# Shaping a minibinder against a DUF6469 protein

One lysine stood out on the target, a DUF6469 domain-containing protein from Trifolium. In the starting complex it served as both a charged partner and a packing surface, meeting an aspartate, a glutamate and an isoleucine of the binder. That binder was an 83-residue miniprotein with two helices joined by a loop. All structures and changes in binding described here came from computation, and none was measured.

Target sequence: MNLSSSTSRKKKKNTDDHTFIKTIFSWSLQEIFKENLYIEQVKSIDLYFESSEKYLKSFLYPLLDETRANLCSSMNNLSSSPYAEVVSVEKQTSESRDRRNHYVVKTNTWKNASSGYGKELYRTLFGDVFILADFKPETVEDLTRSGKMWSFVLSTGILGEEIKHNEFGTTFKVIASRDIDEMVPKSLFIIFLTNITPNRRIWNALHMDGHSKLIEKILRASDV

Starting binder: GAKREKRKKQLRKMIKRIKKFIATLKNAHQAYKDLFNKGMRAGISITDPEVQQLLEIMGELQDKVAYNKSELARAKRELAALQ

Computed backbone of the complex, before any changes:
């Protein structure tokens, strides 16, 4: 029985992008604050370069550690981070889609939005990671107190901005790191941490299968 | 006071980390560049889909280097301002 060629072509589609987000969402607070979380994997990068593919994929661990470090740095400055009170959270339900943990968040006015040392004013973007919480955390220790609820959320689409007297609020789609249905009716805060789109793009690029195919073409071209 | 000194320590760690990450990105870019050069020496067309993917990856890595150099400069300026 012969396998379909279309089956072969689908082997590497969206798996790698989803794995990056899942990995980030899987980190505990202890892991985020563990310097050199992937030190053993990073240490092994330079040992053997049997193929360009193995060497290139070894950069995945430095990329993950840099992403962790960005989150850690942002969480060490929670009290200064851009934040807003949440006006509403609506679970995104579609009869044609089997998606969990998707919501639409509408914020009130973003505060601390201009606290950049040479940075532009904060604006909500695709790929922003936030803390969504039923309190305003000032320190990471606040996130560990019992009786408080919080989750990471990732912006997946900007639906609109409301601008009023140099202040703004945002309506946008998110994926939460866990089911947050119990948080929806509560008074919530949302706190910006970091944008992961640039690192996510590099992650996806490092998982492309094109260099194996190019090596094959080089070998064929050198025949004759 | 103590808050300023804590921020200075955080910035020094950030600067060291960003420098290391820039070096890592440059090494990755060079590895892809070496593969690209092998392809061109073998006579593979620049319009080849896999060559175009390589150029895209190289461009992303270069953009990330530029971004991190900008972030490094900002961290250094903030550290200098805190004295």
């Amino acid at each position: 029985m012969n396998l379909s060629s279309s089956t072969s072509r689908k082997k590497k589609k969206n798996t790698d992008d989803h794995t990056f987000i899942k990995t980030i969402f899987s980190w505990s607070l202890q892991e985020i604050f563990k310097e050199n979380l992937y030190i053993e994997q990073v240490k092994s990068i330079d040992l053997y370069f049997e193929s360009s593919e193995k060497y290139l994929k070894s950069f995945l661990y430095p990329l993950l550690d840099e992403t962790r470090a960005n989150l850690c740095s942002s969480m060490n400055n929670l009290s200064s981070s851009p934040y807003a009170e949440v006006v509403s959270v609506e679970k995104q339900t579609s009869e044609s889609r089997d998606r969990r943990n998707h919501y639409v968040v509408k914020t009130n006015t973003w505060k601390n939005a201009s606290s950049g040392y040479g940075k532009e004013l904060y604006r909500t973007l695709f790929g922003d990671v936030f803390i969504l919480a039923d309190f305003k955390p000032e320190t990471v220790e606040d996130l560990t107190r019992s009786g408080k609820m919080w989750s990471f959320v990732l912006s997946t689409g900007i639906l609109g901005e409301e601008i009023k007297h140099n202040e703004f609020g945002t309506t946008f789609k998110v994926i939460a790191s866990r089911d947050i249905d119990e948080m929806v009716p509560k008074s919530l805060f949302i706190i910006f941490l970091t944008n992961i789109t640039p690192n996510r793009r590099i992650w996806n690029a490092l998982h492309m299968d094109g260099h194996s195919k190019l090596i094959e073409k080089i070998l064929r071209a050198s025949d004759v | 006071g103590a808050k300023r000194e804590k921020r200075k320590k955080q910035l020094r760690k950030m600067i060291k980390r960003i420098k290391k990450f820039i070096a890592t990105l440059k090494n990755a870019h060079q590895a892809y560049k070496d593969l690209f050069n092998k392809g061109m020496r073998a006579g593979i067309s620049i319009t080849d889909p896999e060559v175009q993917q390589l150029l895209e990856i190289m461009g992303e890595l270069q953009d990330k280097v530029a971004y991190n150099k900008s972030e490094l400069a900002r961290a250094k300026r903030e550290l200098a301002a805190l004295q």

Each mutation was made on the best design so far and judged against it.

## Along the binder's first helix

The first design changed Ala42 to Trp, and predicted binding stayed about the same. Alanine had only grazed the target's Ile218 and Ala221, whereas tryptophan rested on Ala221 and Ser222. The large ring found a surface without any evident benefit, and alanine was kept.

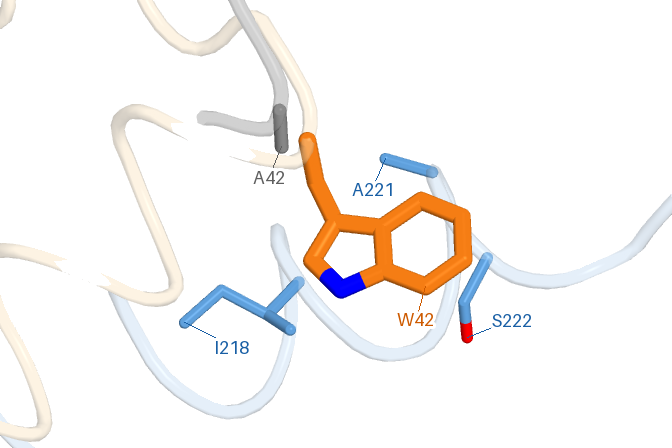
Ala42 to Trp, with the old side chain in gray, the new one in orange, and the target's Ile218, Ala221 and Ser222 in blue. Here and below, any dashes link polar atoms that lie close in one sampled model; a bond that most other predictions lack is treated as absent in the text.

Thr24 to Val scored level with the starting design. Threonine lay against the target's Phe59 and Pro62, while valine, similar in shape but lacking the hydroxyl, kept only Pro62. Its more nonpolar surface may have offset that loss. The mutation was not retained.

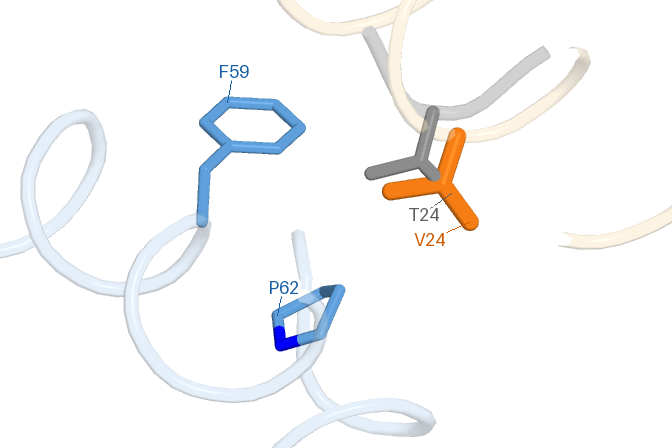
Thr24 to Val, beside the target's Phe59 and Pro62.

For Arg7 to Lys, the predicted effect was neutral. Arginine had just brushed the target's Asn77, and lysine had no lasting partner. With the charge preserved, there was probably little to lose, and the starting design remained the best so far.

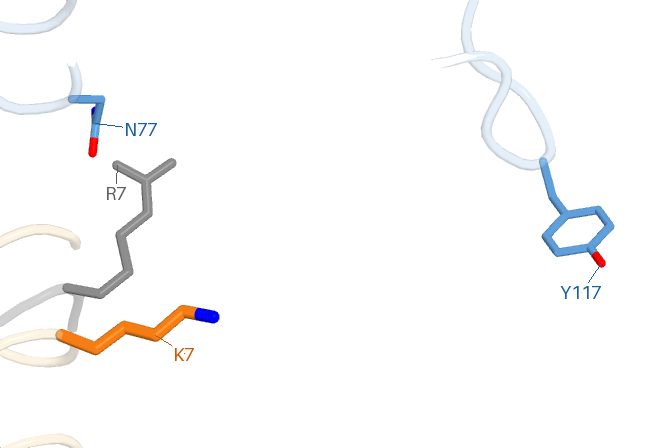
Arg7 to Lys, with the target's Asn77 and Tyr117.

## The acidic pair facing the target's Lys217

Glu50 to Asp made the binder more likely to bind, by the model. Both acids, near the start of the second helix, formed a salt bridge with the target's Lys217 and leaned on Gly210 and Lys213. The shorter aspartate gave up contact with Leu214, but the binder's Gln53 now reached Gly210, and its Leu54 met His211 and Leu214. Removing a methylene may have let the helix settle while preserving the charge pair. Asp50 was carried forward.

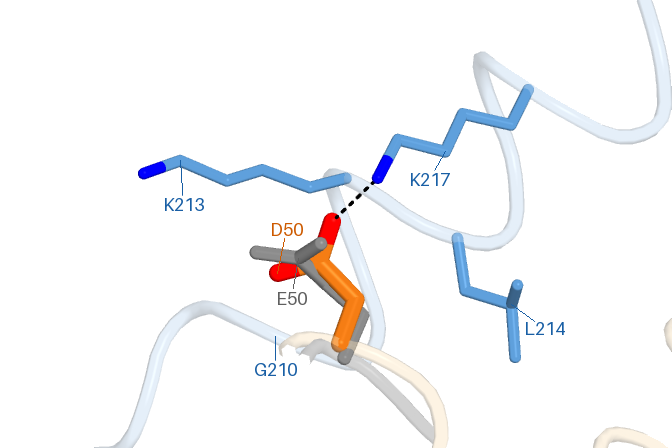
Glu50 to Asp, among the target's Gly210, Lys213, Leu214 and Lys217.

In the binder's loop, Asp48 to Glu had a negative predicted effect. Glutamate still formed the salt bridge with the target's Lys217 but no longer packed against it. The binder's Val51 also parted from the target's Leu214, and its Leu54 from His211. The longer acid seemed to loosen the neighboring fit, so Asp48 stayed.

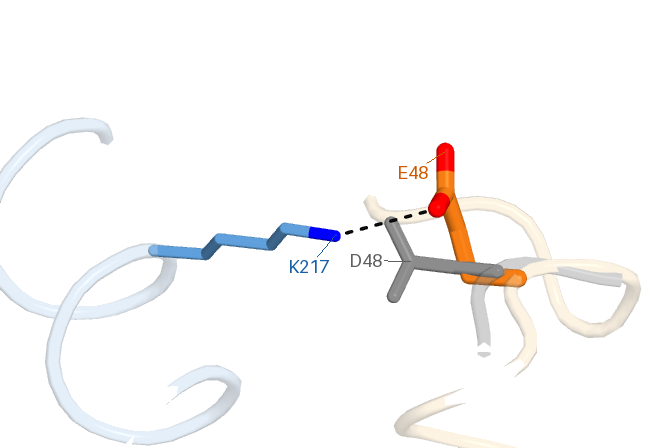
Asp48 to Glu, next to the target's Lys217.

## Charge and packing on both helices

With Arg17 to Gln, in the first helix, the design was predicted to bind more weakly. Arginine had formed a salt bridge with the target's Glu66 and lain against Ala69, whereas glutamine only skimmed Arg68 and Ala69. A neutral amide cannot form an ion pair, which probably explained the decline.

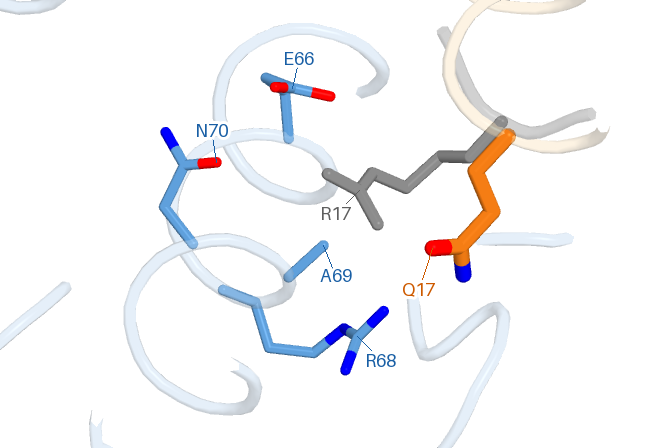
Arg17 to Gln, with the target's Glu66, Arg68, Ala69 and Asn70.

One helical turn along, Phe21 to Met scored below the best design so far. The ring had rested on the target's Leu63 and Glu66. Methionine lay against Asp65 and Glu66 instead, and the binder shifted on the target. Some contacts appeared, including a hydrogen bond from the binder's Tyr32 to the target's His211, but the binder's Arg17 lost its salt bridge and packing, and its Leu35 left His211. The rigid ring may have held the helix in register better than a flexible chain could.

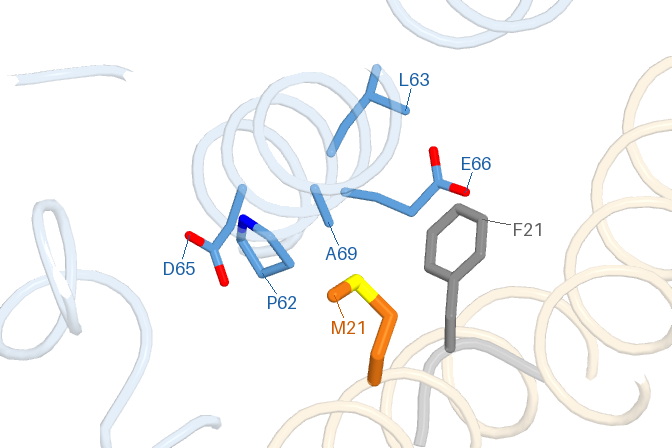
Phe21 to Met, near the target's Pro62, Leu63, Asp65, Glu66 and Ala69.

Ala31 to Val left the design less likely to bind, by the model. Alanine sat against the target's Tyr55, and valine reached Leu56 as well. On the second helix, however, the binder's Gln53 lost its packing with the target's Gly210, and Lys64 lost its packing with Pro198. The branched side chain may have acted as a wedge, gaining contact locally at a cost elsewhere.

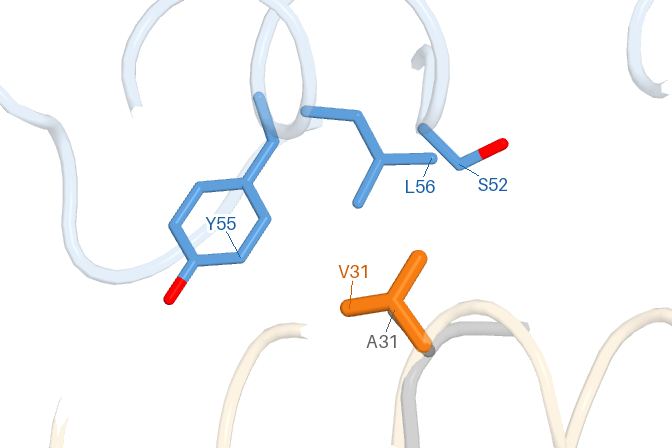
Ala31 to Val, facing the target's Ser52, Tyr55 and Leu56.

Back on the second helix, Asp50 to Gln had a strongly negative predicted effect. Glutamine kept contact with the target's Gly210 and Lys213 and added Leu214, but offered Lys217 only a hydrogen bond in place of the salt bridge. The binder's Gln53 also lost its hold on Gly210, and its Leu35 on His211. Taken together, the variants suggested that both length and charge mattered: glutamate had the charge but was longer, and glutamine was both longer and neutral.

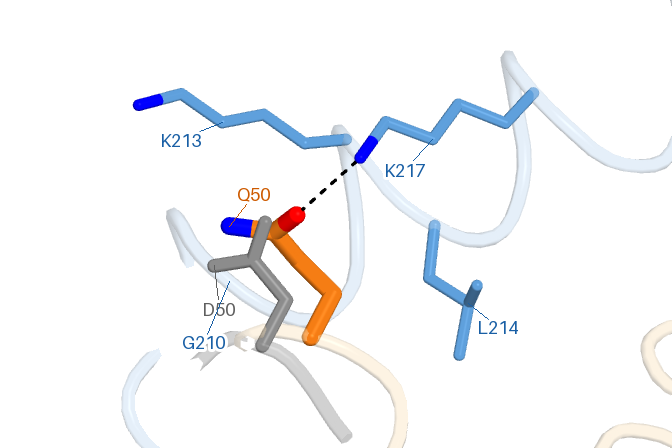
Asp50 to Gln, among the target's Gly210, Lys213, Leu214 and Lys217.

The design carrying Arg17 to Asn was predicted to bind more weakly. Asparagine lost the salt bridge to the target's Glu66 and scarcely reached Ala69. As with glutamine, a shorter neutral side chain seemed a poor substitute for a long positive one. The best design so far still carried only Glu50 to Asp.

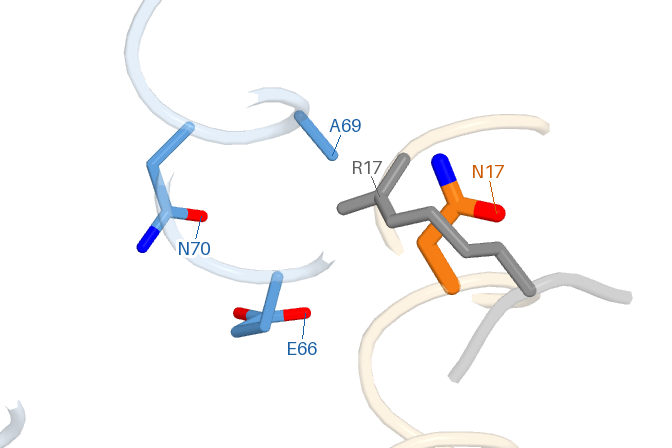
Arg17 to Asn, with the target's Glu66, Ala69 and Asn70.

## Around the target's His211 and Ile202

Leu54 to Val, in the second helix, scored above the best design so far. Both side chains packed against the target's His211 and Leu214, so their own contacts did not explain the difference. The binder's Tyr32, however, gained a hydrogen bond to His211, perhaps because the smaller valine left room for the two to align. Val54 was kept.

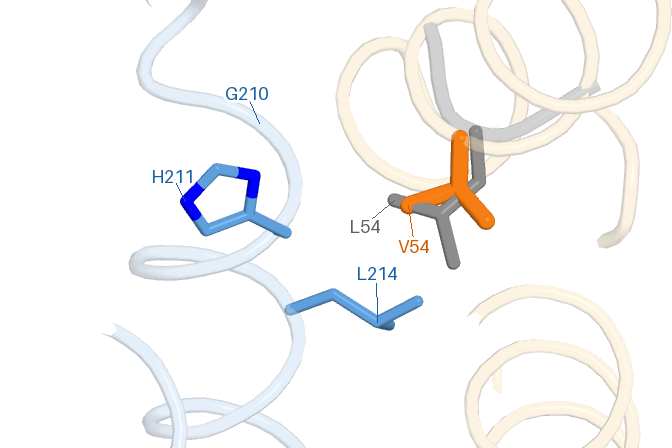
Leu54 to Val, beside the target's Gly210, His211 and Leu214.

Further along that helix, Lys64 to Arg gave a design predicted to bind far more tightly. Arginine retained lysine's packing with the target's Pro198 and Ile202, gave up a hydrogen bond to Asn199, and lay against Arg201. This brought like charges close, although flat guanidinium groups can associate despite their repulsion. On the binder's first helix, Phe21 and Leu25 now reached the target's Ile202, and Asn27 met Phe59. Better seating of both helices plausibly outweighed the electrostatic cost, and Arg64 was carried forward.

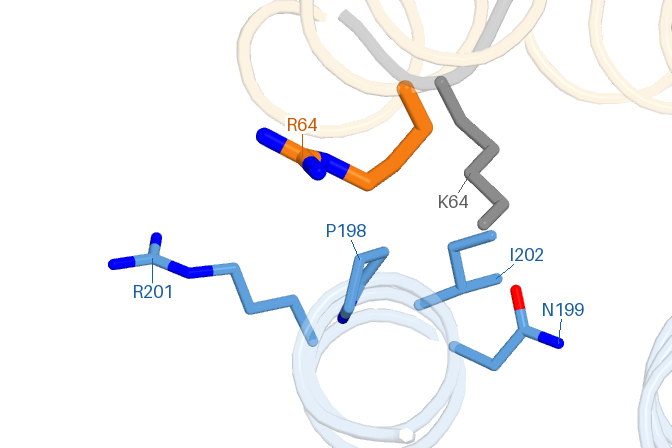
Lys64 to Arg, with the target's Pro198, Asn199, Arg201 and Ile202.

Tyr32 to Ala made the binder much less likely to bind, by the model. From the first helix, tyrosine had spanned the target's Leu56, Leu206 and His211 and hydrogen-bonded to the histidine. Alanine made only glancing contact with Leu56, while the binder's Asn27 and Ala81 came away from the target's Phe59 and Tyr117, respectively. The tyrosine probably anchored the binder where distant stretches of the target chain met, and it was retained.

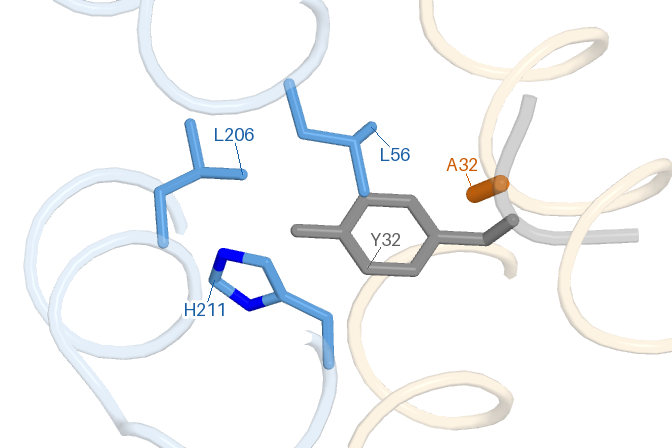
Tyr32 to Ala, among the target's Leu56, Leu206 and His211.

## Near the target's Phe59, Tyr117 and Met208

Asn27 to Gln left predicted binding essentially unchanged. Either amide on the first helix lay against the target's Phe59, so the added length appeared to offer nothing, and asparagine stayed.

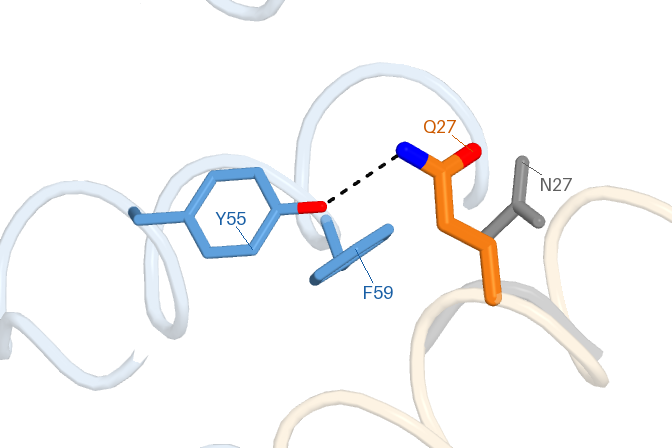
Asn27 to Gln, beside the target's Tyr55 and Phe59.

Near the end of the second helix, Ala81 to Glu scored about the same as the best design so far. Alanine had rested on the target's Tyr117, which glutamate only brushed. That contact probably contributed little, and the mutation was set aside.

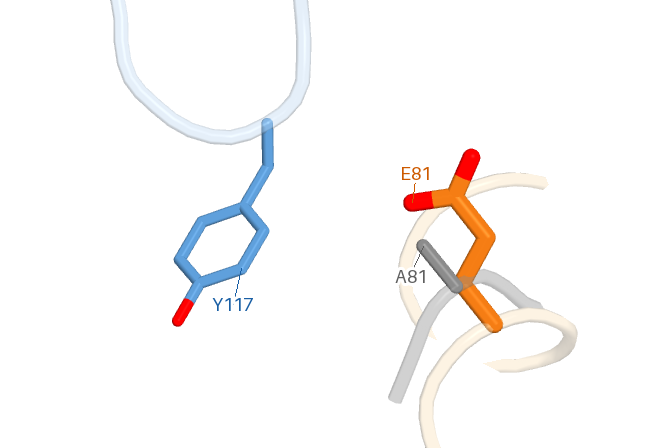
Ala81 to Glu, next to the target's Tyr117.

Gln53 to Thr, also on the second helix, had no clear predicted effect. Threonine kept the packing with the target's Met208 and Gly210 but lost the hydrogen bonds to the backbone of Asp209 and Gly210. Elsewhere, the binder's Gln10 gained a hydrogen bond to the target's Asn77. These changes may have balanced, or each may have been worth little in competition with water. Gln53 remained.

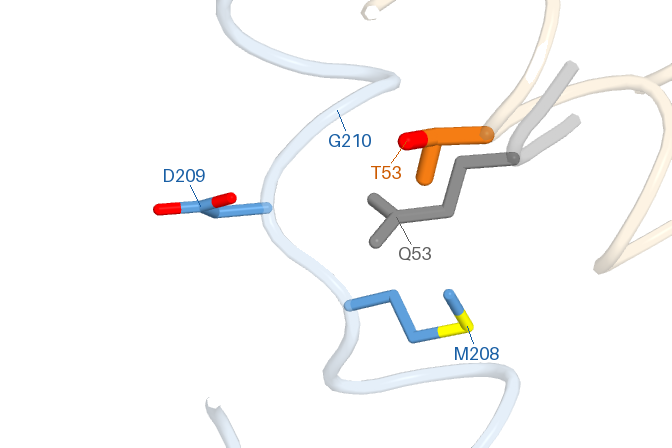
Gln53 to Thr, with the target's Met208, Asp209 and Gly210.

## The whole interface

The best design overall combined Glu50 to Asp, Leu54 to Val and Lys64 to Arg. It was predicted to bind far more tightly than the starting design, and its interface was modelled with confidence.

Final binder: GAKREKRKKQLRKMIKRIKKFIATLKNAHQAYKDLFNKGMRAGISITDPDVQQVLEIMGELQDRVAYNKSELARAKRELAALQ

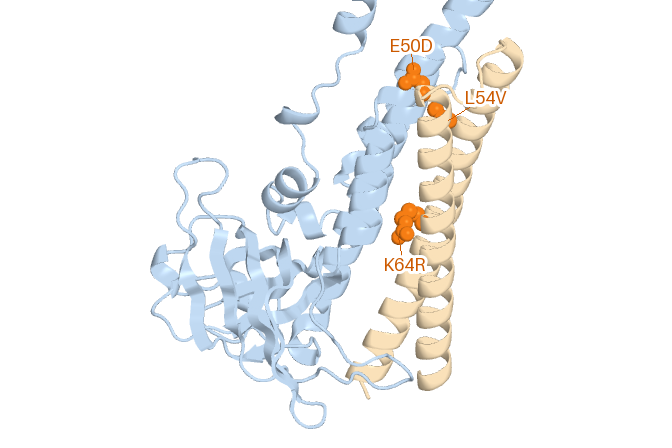
The final complex, with the target in pale blue, the binder in pale orange, and the side chains that differ from the start as orange spheres.

On the binder's first helix, the predictions favored a long positive arginine at 17 for the target's Glu66, a phenylalanine ring at 21 against Leu63 and Ile202, a small alanine at 31, and a tyrosine at 32 that could both pack and hydrogen-bond with His211. In the loop and second helix, they favored short aspartates at 48 and 50 for the target's Lys217, a compact valine at 54, and arginine at 64 against Pro198, Arg201 and Ile202. Binder positions 7, 24, 27, 42, 53 and 81 each tolerated the one substitution tried. By the model, the changes to avoid were removing the charge at 17 or 50, lengthening either aspartate, adding bulk at 31 or 54, and giving up the aromatic ring at 21 or 32.